# Nanobody substitutions at the surface of a small zinc finger protein

The target is a small CPxCG-related zinc finger protein, and the binder is a 121-residue nanobody.

Target sequence: MTCSACGSATISFAVPAKHRSDAPSGAAIASFCPHCLTLESAPTEDEVTTDKPDFTRVSDRFPTQPERAIPLALAIGLCSSLATNRAAIESLLEAVERAGADPLLVFDRLSADPSIEPAIDLERRRHQLEQLRD

Starting nanobody: QVQLQESGGGLVQAGGSLRLSCTTSGFIDKYAINSWFRQAPGEEREFVGAIFWRSGNTDYADSVKGRFTISRDNAKNTFYLQMNSLKTEDTAVYYCARAYEDENDDPEQVWGQGTQVTVSS

Modelled complex:
């Protein structure tokens, strides 16, 4: 599947049931762009290609374990509408932290990576999330 | 609200060149991604190339690399598709698109109405 914004090949992954409501349109399969970080729903016929999503395609500093990578990818995608999705994003970031990764550090590294050209201002979103956490 | 208008389509002989323009109205988000897509009759819409407004970097579909070039003019809120060495398989309706964040930080993607490019042999 290719990104509808920038045309890069995307990373398709199955959304675990516990995170399904956080997926675009509640879809069972999501598509994450490793170049512009856009998150989209994917057709259900892509289930065959979701056995082993390769998140190293985003960055060598992006988590590779699904328990970290999937909730982080969902949280990044939801940051495009932070005010609407604040509670979902916080819950997903907590899931990443419980799985052993530092999600805001990854935000910083992605924001500084010149090979990543986000469709959103990730640095501003990171700052906004930091302020809301007291 | 951002709106897009393509221009510059038409009929051209194989081997020829054509330059499409996409003029955007409204605020330019410096993180925006500006893209060209095309659709031939009976086929799905196909990515052609993109320019990242912040960096000026470009990406292209393999089928057009080396023949097509995307550029921008920030002063005119316009980006272009220069098409060289045109082939009959380049015949399609060409659409410009813009992925951006609006003033409420909501993601948007907007499309132009399309411009016909016909390459005759």
């Amino acid at each position: 599947m290719t990104c509808s914004a920038c045309g890069s090949a995307t990373i398709s992954f199955a959304v675990p049931a516990k995170h399904r409501s956080d997926a675009p349109s509640g879809a069972a399969i999501a598509s994450f762009c490793p170049h512009c970080l856009t998150l989209e729903s994917a057709p259900t016929e892509d289930e065959v290609t979701t056995d082993k999503p390769d998140f190293t395609r985003v960055s060598d500093r992006f988590p590779t374990q699904p328990e970290r990578a999937i909730p982080l990818a969902l949280a990044i995608g939801l940051c495009s509408s932070l005010a609407t999705n604040r509670a979902a994003i916080e819950s997903l970031l907590e899931a990443v932290e419980r799985a052993g990764a530092d999600p805001l550090l990854v935000f910083d590294r992605l924001s500084a990576d010149p090979s990543i050209e986000p469709a959103i201002d990730l640095e501003r979103r990171r700052h906004q999330l930091e302020q809301l956490r007291d | 609200q951002v709106q897009l208008q393509e221009s510059g389509g038409g009929l051209v002989q194989a081997g020829g060149s054509l330059r499409l323009s996409c003029t955007t109205s409204g605020f330019i988000d410096k993180y925006a991604i500006n893209s060209w897509f095309r659709q031939a009759p009976g086929e799905e819409r196909e990515f052609v190339g993109a320019i990242f407004w912040r960096s000026g970097n470009t990406d292209y579909a393999d089928s057009v690399k080396g023949r097509f070039t995307i550029s921008r003019d920030n002063a005119k809120n316009t980006f272009y598709l220069q098409m060289n060495s045109l082939k009959t398989e380049d015949t399609a309706v060409y659409y410009c698109a813009r992925a951006y964040e609006d003033e409420n930080d909501d993601p948007e993607q907007v499309w132009g109405q399309g411009t016909q490019v016909t390459v005759s042999s």

The site on the target combines cysteine-bearing loops around Cys6 and Cys36, a patch at Ser80 and Ser81, a loop from Ile116 to Asp121, and a helix carrying Arg124, Arg125 and Gln128. Numbering is sequential along each chain and follows no antibody scheme. All structures and binding outcomes are computational estimates, and none has been measured.

Each variant is built on and compared with the working design, the best nanobody so far. Substituted residues always belong to the nanobody, and their contact partners to the target.

## The target loops and the Ser80 patch

The first variant combines Asn57→Arg in CDR2 with Gln109→Arg in CDR3. Asn57 hydrogen-bonds to target Glu117, and Gln109 to the Ser4 backbone. When both arginines are introduced, the predicted complex is weaker. No reliable binding geometry emerges, although the longer side chains may fit these hydrogen-bonding sites poorly.

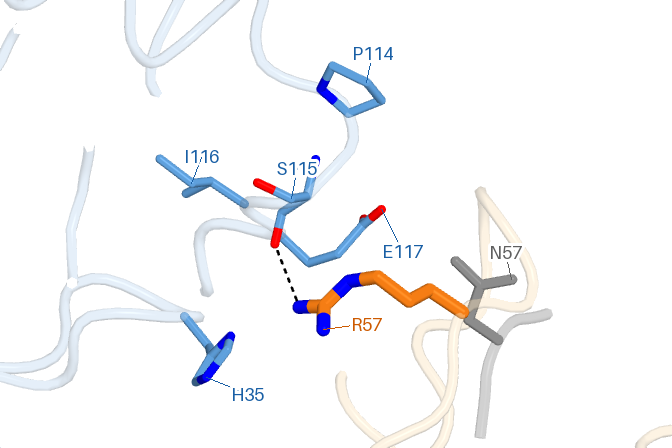
Asn57→Arg near target His35 and Glu117, with the old side chain in gray, the new one in orange and target residues in blue. Only one of the repeated predictions is pictured each time, with dashes for its possible hydrogen bonds; the text counts only contacts that most of the models share.

Tyr31→Trp, Phe52→Asn and Asp105→Tyr involve all three CDRs. Tyr31 lies against target Ile120 and Asp121, Phe52 meets Cys6, His35 and Glu117, and Asp105 forms salt bridges with Arg124 and Arg125. The net result is poorer predicted binding. The variant's placement is uncertain, and losing either the ring at 52 or the charge at 105 could contribute.

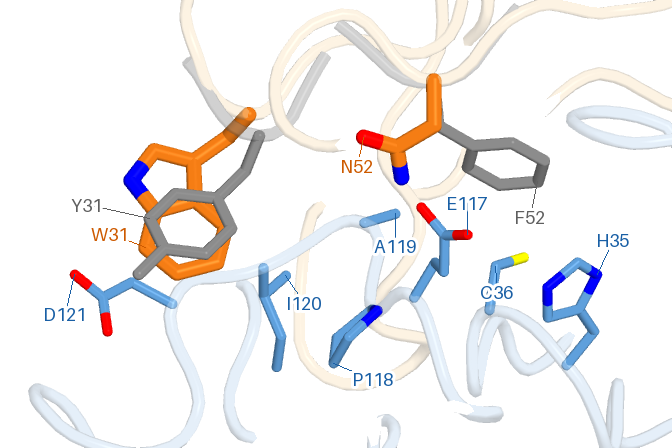
Tyr31→Trp and Phe52→Asn, overlaid on the earlier design's pose, near target His35, Glu117 and Ile120.

Tyr31→Asn removes the ring beside target Ile120 and Asp121, while Arg54→Lys changes a CDR2 residue with no consistent partner. According to the prediction, the pair makes the nanobody worse at holding the target. The new contacts are unresolved, leaving the cause open.

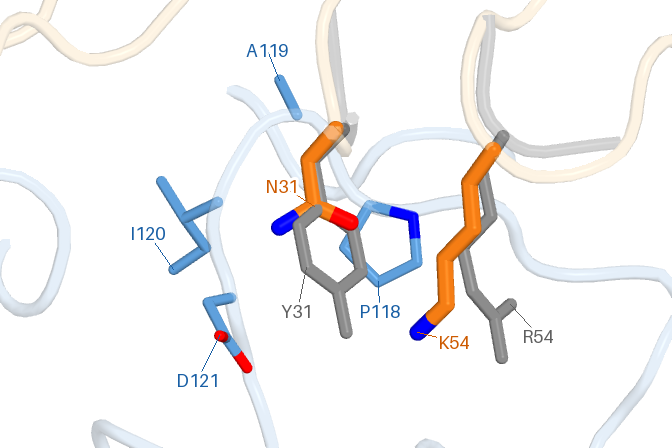
Tyr31→Asn and Arg54→Lys, with target Pro118 through Asp121.

The next variant joins Tyr31→Asn and Asn57→Arg with Pro107→Leu in CDR3. Tyr31 contacts target Ile120 and Asp121, Asn57 bonds to Glu117, and Pro107 rests on Ser80. The modeled complex suggests much tighter binding than the starting nanobody achieves, and this variant becomes the working design.

Leu107 forms a backbone-to-backbone hydrogen bond with target Ser80 and nestles against Ser80, Ala119 and Ile120. Asn31 only grazes the target loop, and Arg57 bonds to and leans on His35. Elsewhere in the nanobody, Glu101 gains a hydrogen bond to the Asp121 backbone and Asp105 gains one to Gln128, while Ser35 loses its bond to Ala5. Leucine plausibly helps because it offers the backbone NH that proline lacks, plus greater nonpolar reach. The other two substitutions also occur in variants predicted to be weaker, but none of the three is tested alone.

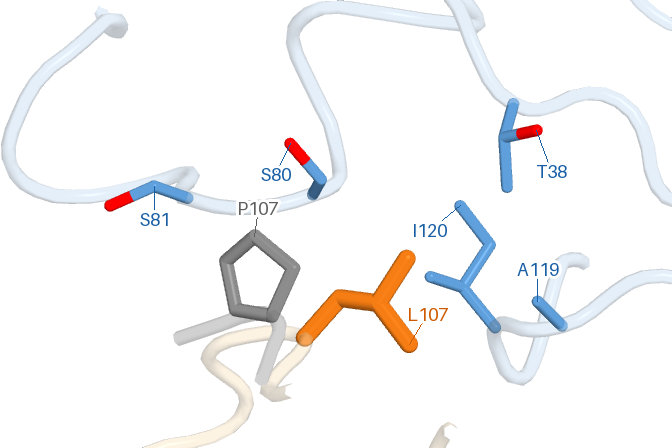
Pro107→Leu beside target Ser80, Ala119 and Ile120.

## CDR3 and the arginine-bearing helix

Ile33→Leu, Arg54→Ile and Glu101→Asp are made together. Ile33 contacts target Cys6, Cys36 and Ala119, and Arg54 brushes Glu117. Glu101 lies along Ile120 and Asp121 and pairs with Arg124 and Arg125. With these substitutions, the predicted complex is far weaker. It has no dependable geometry, but aspartate may be too short to reach the same partners, or leucine's branching may fit poorly.

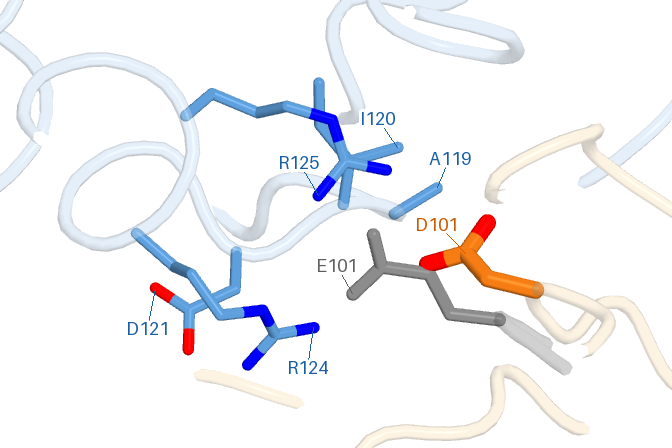
Glu101→Asp, superimposed on the earlier design's pose, near target Asp121, Arg124 and Arg125.

Asp59→Gly alters a CDR2 residue in light contact with target His35, and Asp105→Arg replaces an acid that pairs with Arg124 and bonds to Arg125 and Gln128. Overall, computed binding is much poorer. The arrangement is unresolved, though repulsion between the new arginine and the target's arginines is a reasonable inference.

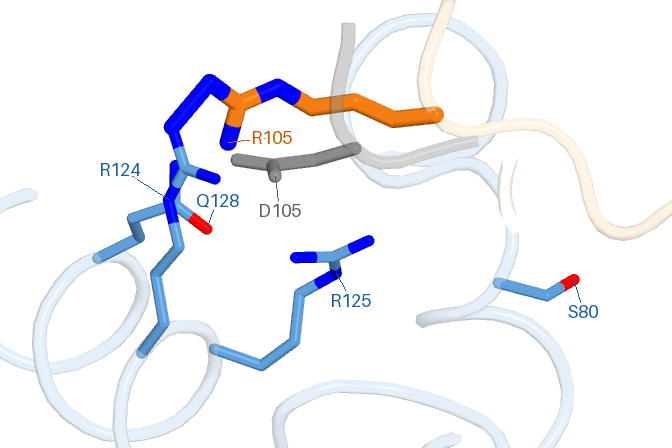
Asp105→Arg with target Arg124, Arg125 and Gln128.

Glu101→Val and Asp105→Trp replace both acids that pair with target Arg124. The prediction has this variant holding the target far less well. Its contacts cannot be assigned, but neither new side chain can form a salt bridge, which probably matters opposite a basic helix.

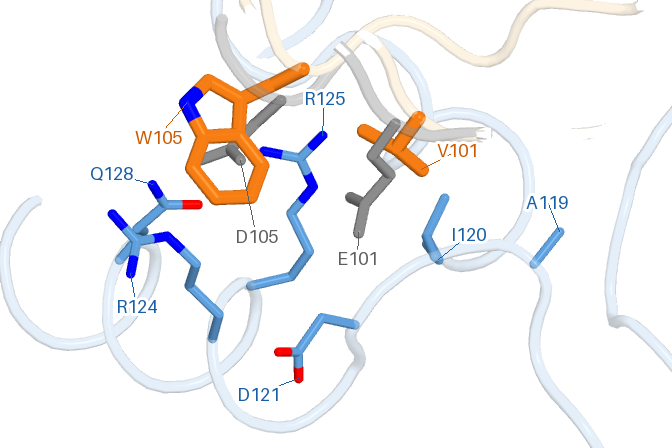
Asp105→Trp and Glu101→Val near target Ile120, Arg124 and Arg125.

## His35, Ala119 and their surroundings

Phe52→Tyr adds a hydroxyl to the ring against target Cys6, His35 and Glu117, and Arg57→Tyr replaces a hydrogen-bond partner of His35. Modeling suggests that the pair greatly loosens binding relative to the working design. No trustworthy pose results, so crowding near His35 is only a possibility.

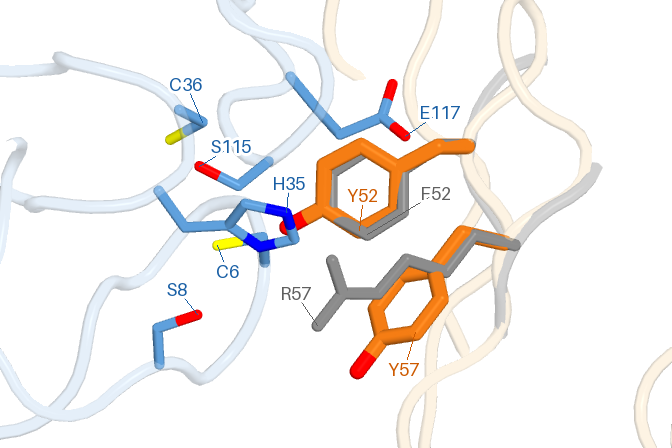
Phe52→Tyr and Arg57→Tyr, laid onto the earlier design's pose, near target Cys6, His35 and Glu117.

Arg54→Leu changes the residue skimming target Glu117, and Leu107→Val shortens the one against Ser80, Ala119 and Ile120. Once both are introduced, the modeled complex is much weaker, and its geometry is uncertain. Valine keeps a backbone NH, so leucine's reach may also matter, although the lost charge at 54 could equally be responsible.

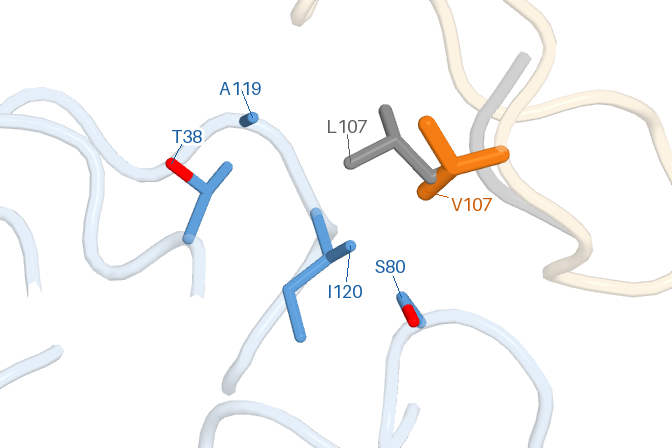
Leu107→Val, overlaid on the earlier design's pose, with target Ser80, Ala119 and Ile120.

Ile33→Val trims the side chain touching target Cys6, Cys36 and Ala119, while Gln109→His replaces the amide bonded to Ser4. On balance, predicted binding is much poorer. The nanobody cannot be placed reliably, but valine may leave the space beside the target cysteines underfilled.

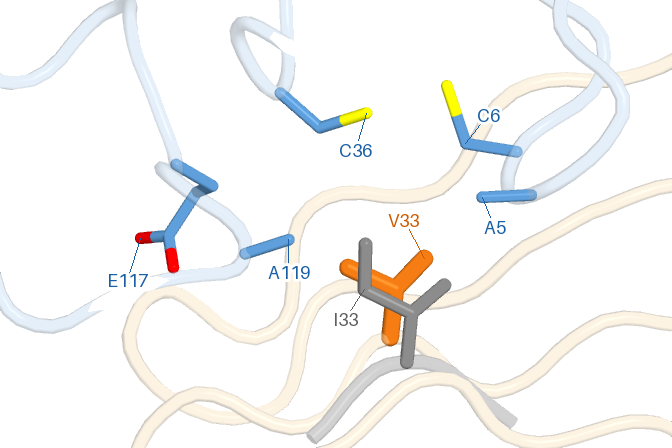
Ile33→Val near target Cys6, Cys36 and Ala119.

## Glu117 and the CDR3 contacts

Ser55→Thr modifies a hydrogen-bond partner of target Glu117, and Glu101→Lys reverses the charge facing Arg124 and Arg125. By the prediction, the nanobody becomes far worse at holding the target. With no clear structure to inspect, charge repulsion is the likeliest explanation, though the threonine may contribute.

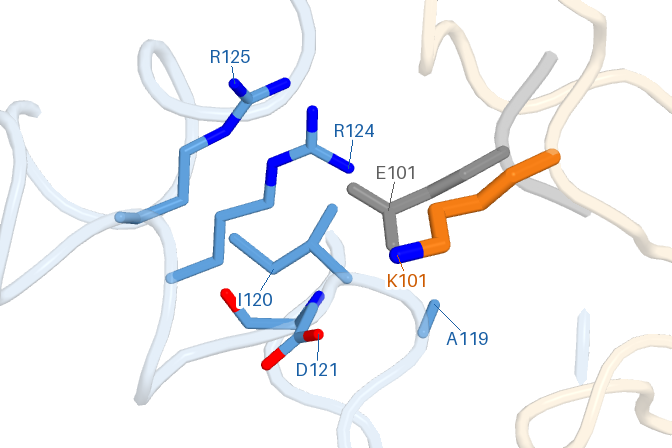
Glu101→Lys with target Asp121, Arg124 and Arg125.

Asp29→Thr changes a CDR1 residue without a regular target contact, and Arg57→Asn restores the original residue where arginine bonds to His35. The modeled complex indicates tighter binding, and both substitutions pass into the working design.

Asn57 regains its hydrogen bond to target Glu117, Thr29 still has no regular partner, and nanobody Asp105 loses its packing against Arg125. The short amide may suit Glu117 in this setting, but an indirect effect of Thr29 cannot be excluded.

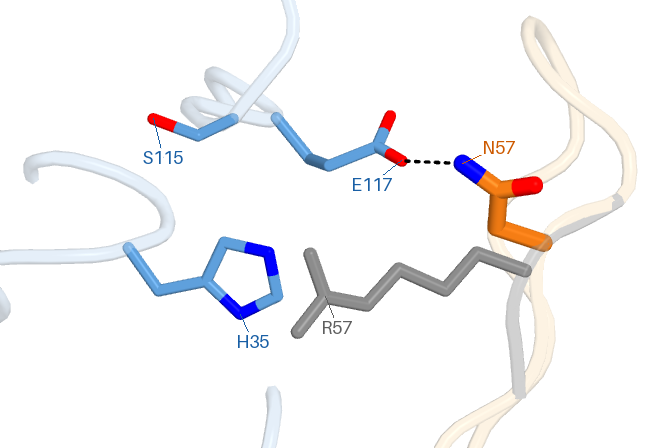
Arg57→Asn near target His35, Ser115 and Glu117.

Asn57→Arg is next paired with Asp106→Glu, replacing residues that hydrogen-bond to target Glu117 and Ser81, respectively. When they are introduced, the computed complex is weaker. Arg57 makes only glancing contact with Ser115 and Glu117, whereas Glu106 keeps the Ser81 bond and adds packing there. The lost bond to Glu117 is therefore the more likely cause.

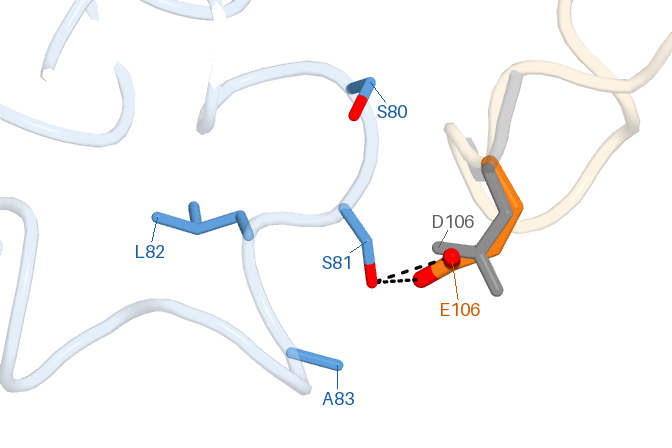
Asp106→Glu beside target Ser80 through Ala83.

Phe52→Ser removes the ring against target Cys6, His35 and Glu117, and Gln109→Ser shortens the side chain reaching Ser4. The upshot is much poorer predicted binding. No settled pose is available, but serine is probably too small to reproduce either set of contacts.

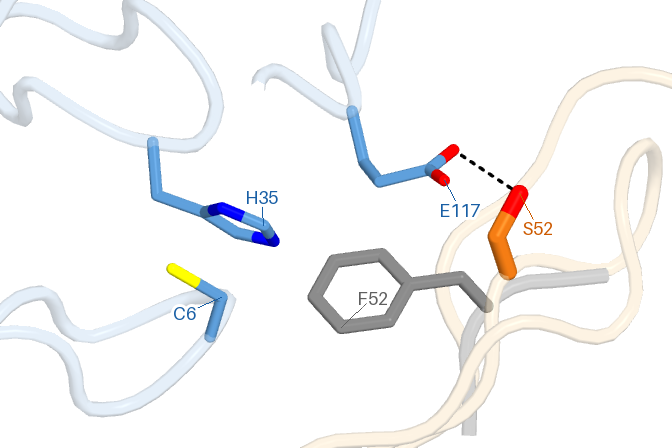
Phe52→Ser with target Cys6, His35 and Glu117.

Another variant carries Phe52→Met, Arg54→Pro and Gln109→His. In the working design, Phe52 and Gln109 make the contacts just described, while Arg54 now bonds to the target's Ile116 backbone and forms a salt bridge with Glu117. According to the prediction, this variant holds the target far less well.

Met52 keeps the ring's partners, and His109 retains the Ser4 bond while settling against Ser4 and Ala5. Nanobody Asn31 gains a bond to the Pro118 backbone, and Ile33 gains contact with Ala5. Pro54, however, has no lasting contact. Losing the arginine's interactions, or constraining CDR2 with proline, may outweigh the additions.

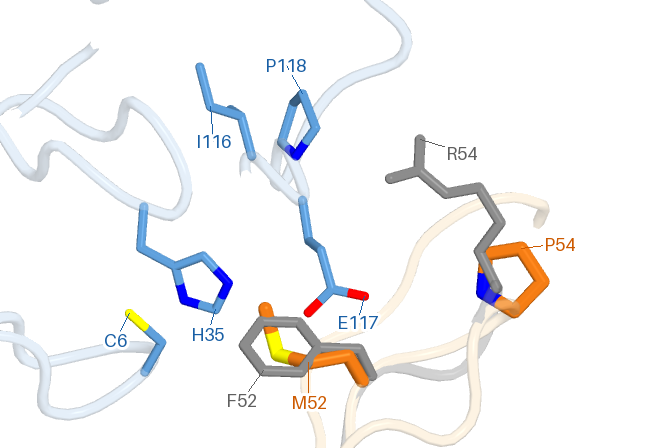
Phe52→Met and Arg54→Pro near target His35, Ile116 and Glu117.

## Ile120, Ser81 and the adjoining surface

Phe52→Asn replaces the ring beside target Cys6, His35 and Glu117, and Glu101→Val replaces the acid linking Asp121, Arg124 and Arg125. The model points to much looser binding than in the working design. Although the interface is poorly defined, losing both aromatic packing and salt bridges is a plausible reason.

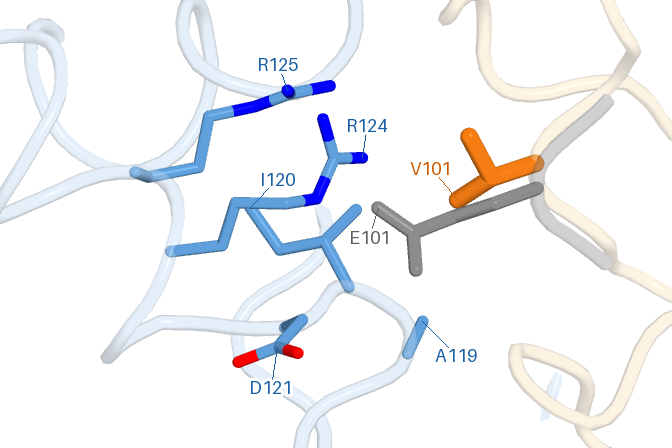
Glu101→Val with target Ile120, Asp121, Arg124 and Arg125.

Ala99→Leu enlarges a CDR3 residue that just reaches target Ala5, and Asp106→Glu lengthens the partner of Ser81. With both in place, predicted binding is about the same, and the working design is retained. Leu99 sits against Ala5 and Ala119, and Glu106 bonds to and rests on Ser81, but nanobody Ile33 loses contact with Cys6. These changes may offset one another.

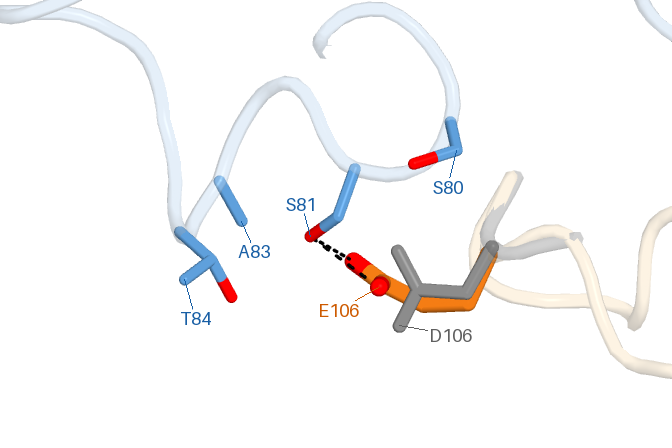
Asp106→Glu near target Ser80, Ser81, Ala83 and Thr84.

Asn31→Asp, Asn57→Ser and Asp105→Ile are made together. Asn31 touches target Ile120, Asn57 bonds to Glu117, and Asp105 pairs with Arg124 while its backbone bonds to Arg125. The overall prediction is much poorer binding. The new contacts are indeterminate, but loss of the salt bridge would fit the other replacements of Asp105.

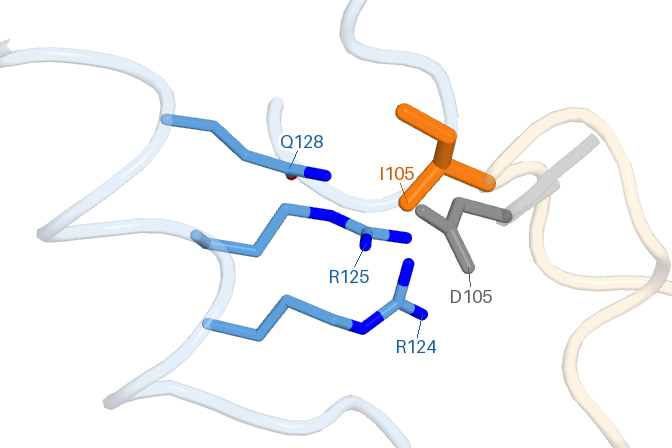
Asp105→Ile beside target Arg124, Arg125 and Gln128.

## The interface as a whole

The best design overall is the one produced by Asp29→Thr with Arg57→Asn. It differs from the start by Asp29→Thr, Tyr31→Asn and Pro107→Leu and is predicted to bind far better, with moderate confidence in its modeled interface.

Final nanobody: QVQLQESGGGLVQAGGSLRLSCTTSGFITKNAINSWFRQAPGEEREFVGAIFWRSGNTDYADSVKGRFTISRDNAKNTFYLQMNSLKTEDTAVYYCARAYEDENDDLEQVWGQGTQVTVSS

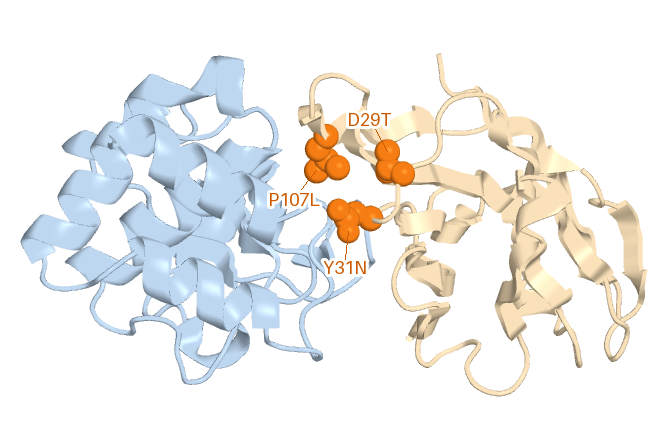
The whole final complex, with the target in pale blue, the nanobody in pale orange and side chains that differ from the start as orange spheres.

Because every variant changes several residues, preferences at single positions remain inferences. In CDR3, the predictions favor acids facing the target's basic helix, specifically Glu101 and Asp105. They also favor Leu107, which combines a backbone bond to target Ser80 with nonpolar contact at Ala119 and Ile120. Either acid at nanobody position 106 can bond to Ser81, and Gln109 supplies a bond to the Ser4 backbone.

Around the target cysteines, the favored nanobody presents hydrophobic Ile33 and Phe52, supported by framework Phe37 and Phe47. It surrounds target Glu117 with positively charged Arg54 and the hydrogen-bond donors Ser55 and Asn57, and it needs no aromatic ring at position 31.

The predictions argue against neutralizing or reversing the acids at 101 and 105, placing small polar residues at 52, or putting nonpolar residues at 54. Even conservative substitutions at 33, 52, 101 and 107 occur in variants with much weaker predicted binding, so side-chain length and shape appear to matter alongside charge.